# Designing a minibinder for a Salinibacter twin-arginine signal domain protein

The target was a twin-arginine translocation signal domain-containing protein from an unclassified Salinibacter, possibly only one domain of the full protein.

Target sequence: MDDRQHVSRRKFLQRLGALGVVGAGAPSLLVACDSGGSNGGNVARTFEVTVEEITSSYPYSDQNNIGTAFAIDGGPGEVITLERGRRYEFALQESVQSGAGPAGFAHPFYIGRTAEGQGGDEFSQGVENAKSTSGSVFFTPPSEAPDTLYYQCDIHVYMGGKIEITG

Starting minibinder, 78 residues: MENLHLEEQPEPGLYRGYYIQNGKKIPVSVQIAPSKNKGLYRVLVLYLDGDETKFEIFDTKEEKIFEEAEKVLEEALQ

The site consisted mostly of loops. The binder's strands lay against a largely nonpolar stretch of the target running from A100 to P108, and against E116, Q118, D154 and I155. All structures and outcomes here came from structure prediction, and no binding was measured. Each round mutated the template, meaning the best design up to that point.

## Contacts across the binder's sheet

Round 1 made R16->E in strand 2, which was predicted to improve binding. The arginine had packed against target F12, P102 and A103 and hydrogen-bonded to the P102 backbone. In a shifted pose, the glutamate touched only target L13, and binder Q31 stopped packing against target A106. The contacts did not explain the gain, but the target's N-terminal segment is rich in arginine, so shedding a positive charge nearby may have helped. E16 was carried forward.

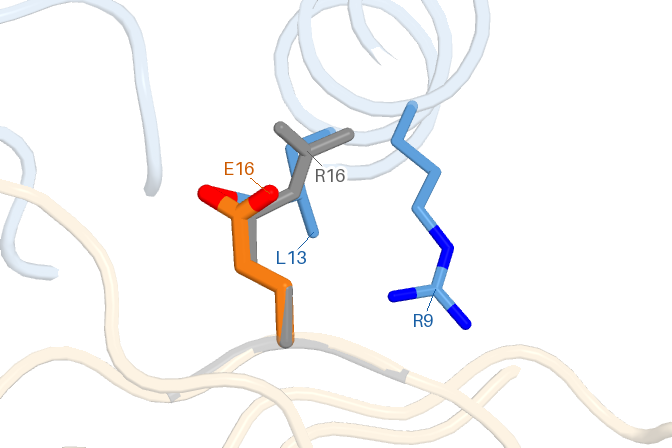
R16->E near target R9 and L13, with the old side chain gray, the new one orange and target residues blue. Only one of the repeated predictions is pictured each time, with dashes for its possible hydrogen bonds; a bond that most other predictions lack is treated as absent in the text.

In round 2, I57->V in strand 6 was expected to enhance affinity. The isoleucine had touched target D154 and I155, whereas the valine kept only I155 as the pose shifted. Removing one carbon may have relieved crowding beside the charged aspartate while preserving the nonpolar contact. V57 joined the template.

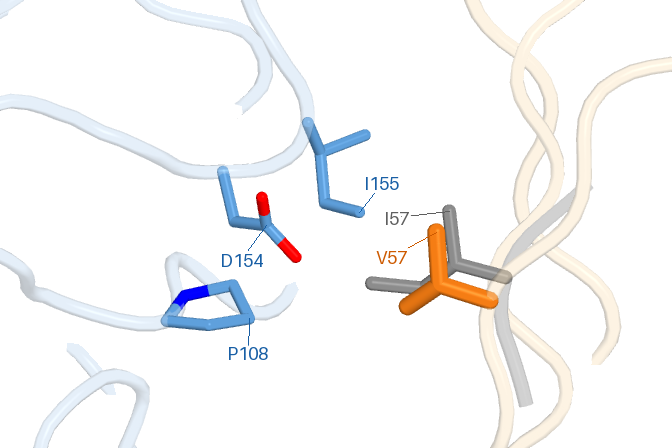
I57->V with target P108, D154 and I155.

Round 3 combined P10->A/S35->V/L44->K, and predicted binding was far weaker. The variant could not be placed on the target with confidence. In the template, P10 had rested on target H6, S35 had grazed Q118, and L44 had sat against A106, P108 and I155. A charged lysine in that nonpolar patch was the likeliest cause, though the mutations were not separated. The template was retained.

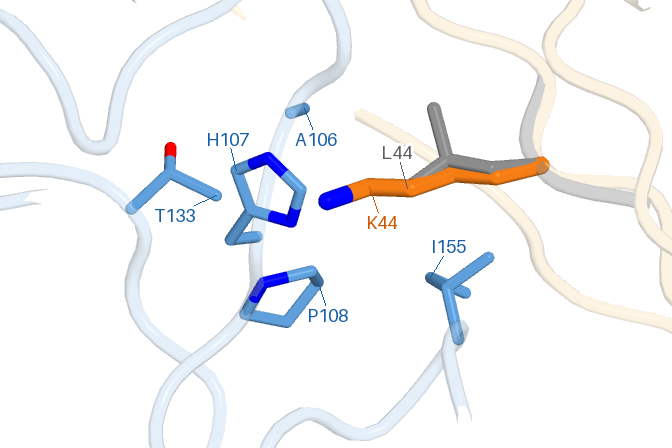
L44->K laid onto the earlier pose, with target A106, P108 and I155 among the residues shown.

With L48->Q in round 4, predicted binding was about the same. Both side chains only brushed target L16, suggesting little stake in the interface. As the pose shifted, the binder gained contacts with target G104 and lost others with L13 and S98. The mutation was not kept.

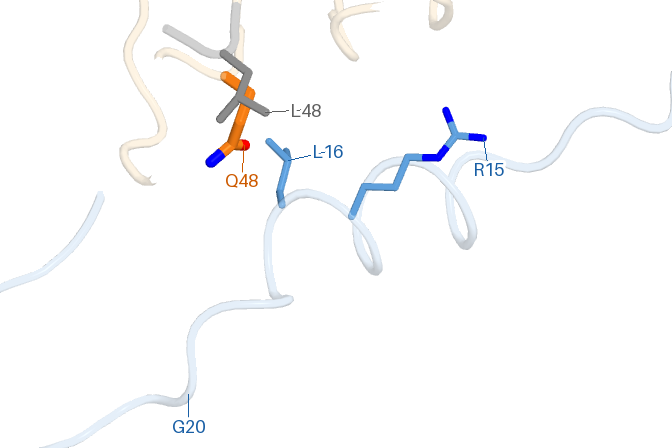
L48->Q near target R15, L16 and G20.

## Around target E116, Q118 and D154

Round 5 introduced R42->I in strand 5, which was expected to reduce affinity. The arginine had formed a salt bridge with target D154, hydrogen-bonded to the backbones of Q118 and D154, and packed against both residues and I155. Isoleucine still touched Q118 and I155, but its side chain could make no polar bonds, and the binder adopted a different pose. R42 stayed.

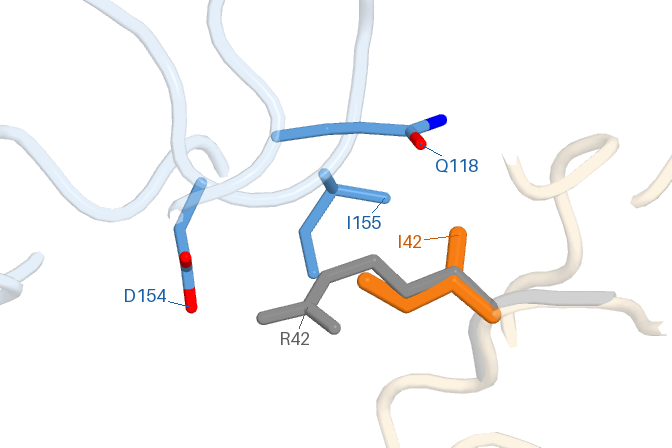
R42->I with target Q118, D154 and I155.

P10->S/E16->I/K36->T, in round 6, left predicted affinity essentially unchanged, although the pose was different. Position 10 lost its contact with target H6, and position 16 moved from target L13 to A103. T36 still touched target E116 and kept its backbone hydrogen bond to Q118, but lost the lysine's packing on Q118 and its bond to the G117 backbone. Either these contacts mattered little or the changes offset one another. None was adopted.

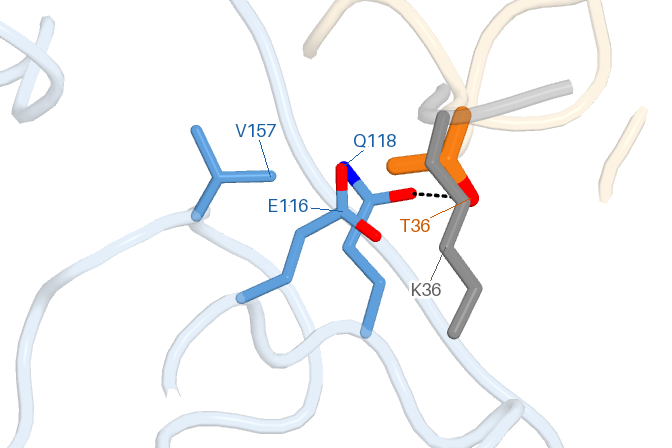
K36->T with target E116, Q118 and V157.

Round 7 tried R42->N, and the variant was expected to be a much weaker binder, with no reliable pose. Asparagine can donate hydrogen bonds, but it is short and neutral. It probably could neither reach the arginine's backbone partners at target Q118 and D154 nor cover I155 as a nonpolar side chain could. It was discarded.

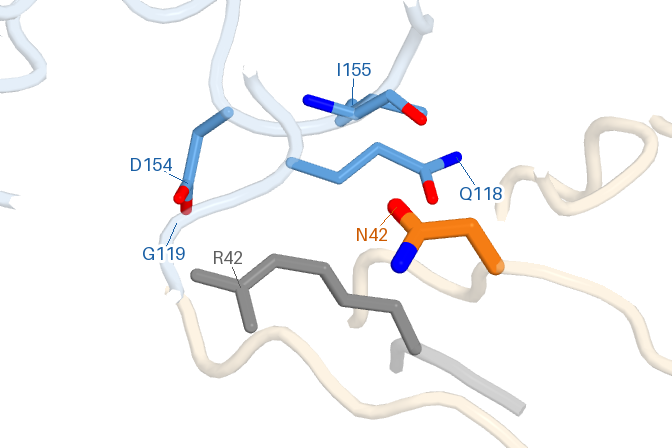
R42->N with target Q118, G119, D154 and I155.

## The target's F105 to P108 stretch and its neighbours

In round 8, L44->I/L48->I/F55->L was predicted to impair binding severely. I44 still packed against target P108 and I155 but no longer against A106, and I48 lost the faint contact with target L16. Where F55 had rested on target P108 and T133, L55 barely reached those residues and K131. Packing had thus thinned on either side of P108, a plausible cost that could not be assigned to one mutation. The template stood.

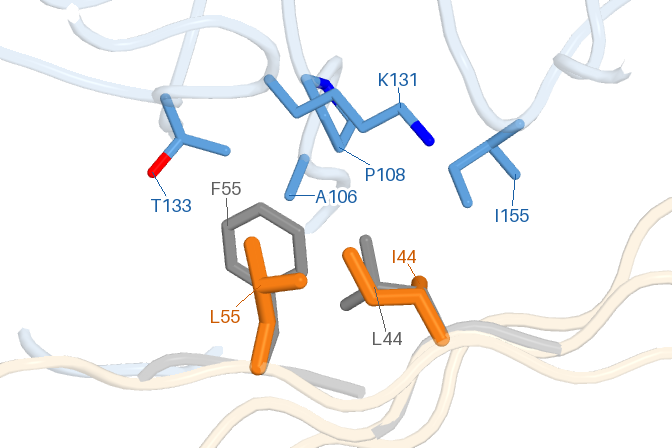
F55->L and L44->I with target A106, P108, K131, T133 and I155.

L14->A in strand 2, the mutation of round 9, was expected to hurt. Alanine still touched target F105, but a methyl group covers much less of an aromatic ring than leucine does. The pose shifted, and binder E11, E16 and Q31 lost contacts with target F105, L13 and S98, respectively. The leucine, which may have helped seat this edge of the sheet, was retained.

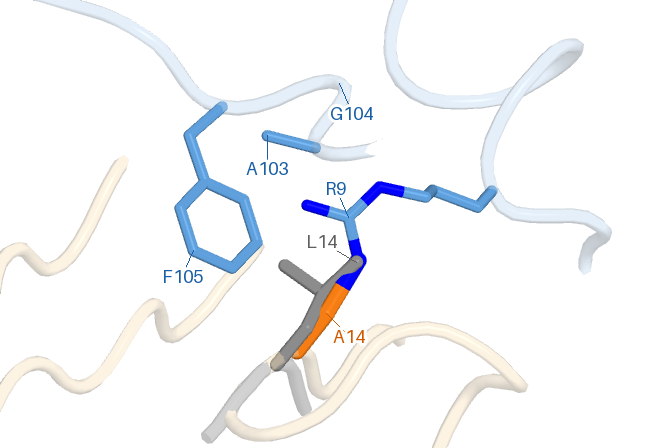
L14->A with target R9, A103, G104 and F105.

Round 10 restored the starting residue with E16->R, and predicted binding was weaker. The arginine left target L13 to pack against A103 and hydrogen-bond to its backbone. Binder L14 and Q31 also gained packing, though Q31 lost its bond to target S98. As in round 1, the better-connected side chain fared worse, consistent with a penalty for positive charge near the target's basic N-terminal segment. E16 remained.

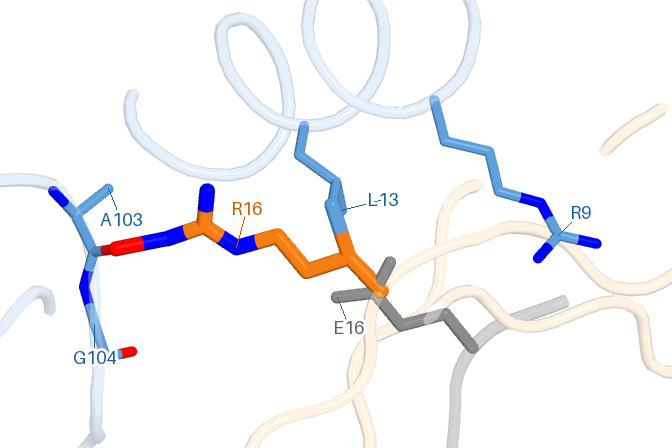
E16->R with target R9, L13, A103 and G104.

R42->Q in round 11 was expected to reduce affinity sharply, and no dependable complex emerged. Glutamine is longer than asparagine but equally unable to form a salt bridge with target D154. Since isoleucine had cost less than either amide, the position seemed to need nonpolar packing as well as charge, and arginine's long stem and charged tip supplied both. The arginine was kept.

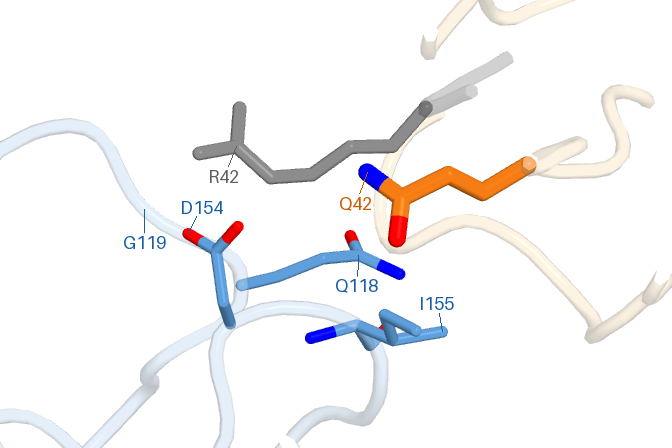
R42->Q with target Q118, G119, D154 and I155.

Round 12 brought E7->Q/E16->I/L44->M, with no appreciable change in predicted binding. Position 7 lost a marginal contact with target R9, and I16 again touched A103 in place of L13. Methionine, flexible and nonpolar, preserved the leucine's contacts with target A106, P108 and I155. The shifted pose added packing at target P102 and G104 and lost the bond to S98. The template did not change.

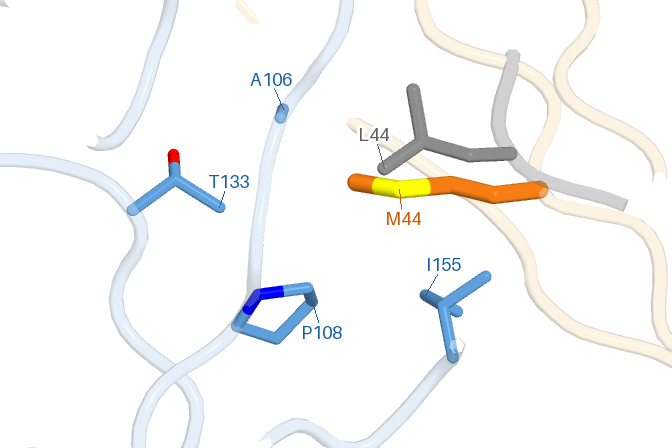
L44->M with target A106, P108, T133 and I155.

## Binder strands 4 to 6

In round 13, K25->R/P34->Y/F55->H was predicted to improve binding. Position 25 had no steady target contact before or after, and Y34 kept the proline's backbone hydrogen bond to target Q118. H55 preserved the packing on target P108 and T133, added S132, and hydrogen-bonded to the K131 backbone. A ring with polar atoms plausibly suited this junction of proline and exposed backbone, but the histidine was not tested alone.

The pose also shifted. Binder N37 gained a hydrogen bond to target E116 and binder T53 reached Q97, while binder R42 came close to the like-charged target K131. Binder E16 lost target L13, and binder K36 lost E116 and G117. All three mutations entered the template.

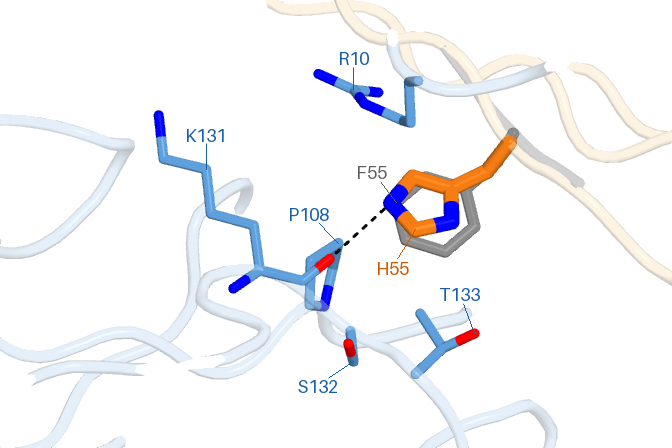
F55->H with target R10, P108, K131, S132 and T133.

Round 14 combined R42->K/H55->L/E75->R and was expected to yield a weaker binder. Lysine reproduced the arginine's salt bridge, hydrogen bonds and packing, and helix position 75 stayed clear of the target. L55 kept only target T133, losing P108, S132 and the K131 backbone bond. The contacts therefore pointed to position 55, without clearing the other two mutations. The set was dropped.

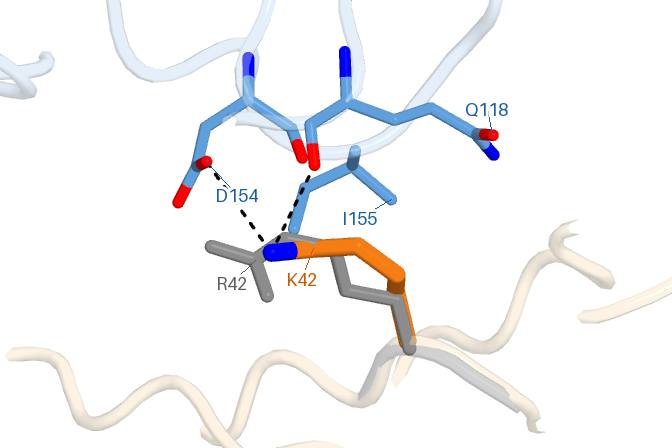
R42->K with target Q118, D154 and I155.

H55->R alone, in round 15, was predicted to impair binding greatly. Arginine kept the hydrogen bond to the backbone of target K131 and packed against that residue, but gave up P108, S132 and T133. Binder T53 also lost target Q97. The hydrogen bond was apparently not enough without a ring's packing, and a positive charge beside K131 may have added to the cost. H55 stayed.

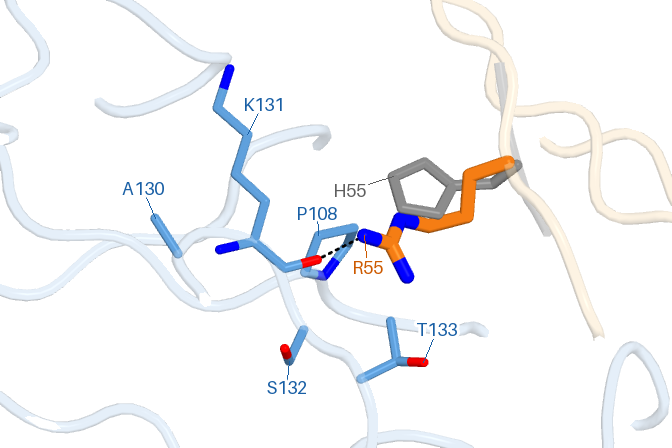
H55->R with target P108, A130, K131, S132 and T133.

With L44->D in round 16, predicted binding was much weaker, and the binder found no credible placement. Target A106, P108 and I155 had offered the leucine a nonpolar surface, where a carboxylate would lose water without gaining a partner. This single mutation supported the reading of round 3 that charge was unwelcome here. L44 was retained.

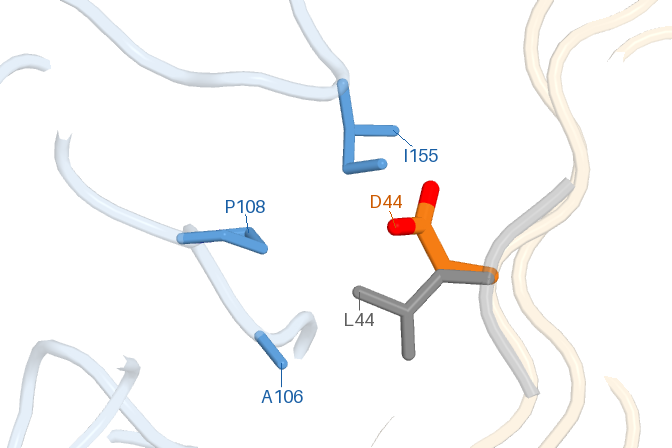
L44->D laid onto the earlier pose, with target A106, P108 and I155.

Round 17 tested E52->M, which was expected neither to help nor to hurt. The glutamate had made no steady target contact, and the methionine only grazed target A32 in a shifted pose, probably burying too little surface to matter. It was not carried forward.

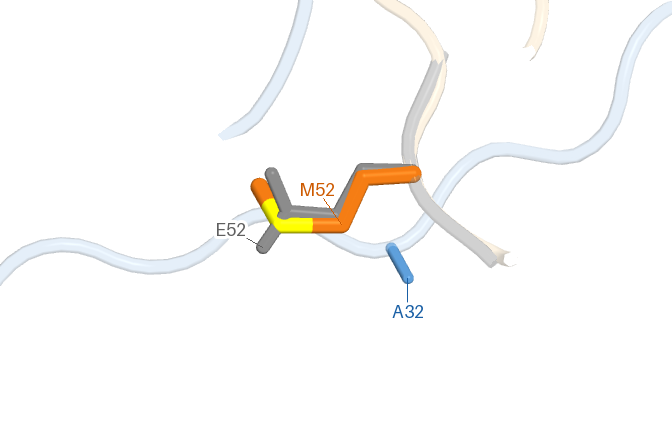
E52->M near target A32.

In round 18, Q31->I in strand 4 was expected to reduce affinity. Both residues packed against target F105, but only glutamine could hydrogen-bond to the backbone of A106. The binder took a different pose, suggesting that this bond had helped align the sheet with the loop. Q31 was kept.

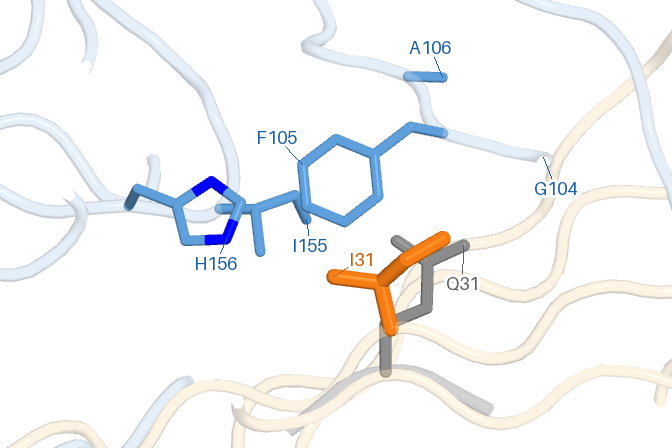
Q31->I with target G104, F105, A106, I155 and H156.

## The resulting interface

The best design came from round 13 and carried R16->E/K25->R/P34->Y/F55->H/I57->V. It was expected to be a far stronger binder than the starting design, and its interface was modelled with confidence.

Final sequence: MENLHLEEQPEPGLYEGYYIQNGKRIPVSVQIAYSKNKGLYRVLVLYLDGDETKHEVFDTKEEKIFEEAEKVLEEALQ

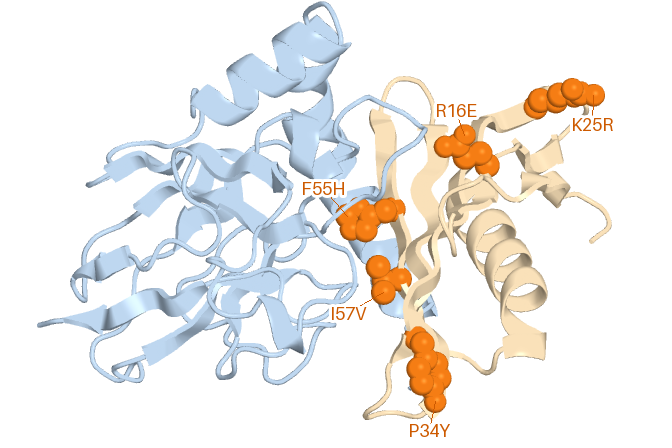
The whole final complex, with the target pale blue, the binder pale orange and side chains that differ from the start as orange spheres.

The predictions favored an interface carried by binder positions 42, 44 and 55. Position 42 called for a long, positive side chain pairing with target D154 and bonding to the Q118 and D154 backbones. Arginine served best, while lysine made the same contacts but was tested only in a combination predicted to bind more weakly. Position 44 needed a nonpolar residue spanning target A106, P108 and I155, with leucine sufficient and methionine apparently tolerated. Position 55 favored a ring against target P108 and T133, and histidine could also bond to the K131 backbone.

Around that core, the predictions favored leucine at binder position 14 against target F105, glutamine at 31 for the A106 backbone, and the compact valine at 57 against I155. They argued against charge at 44, neutral replacements at 42, arginine at 16 or 55, and probably leucine at 55. Swaps at the peripheral positions 48 and 52 made little predicted difference.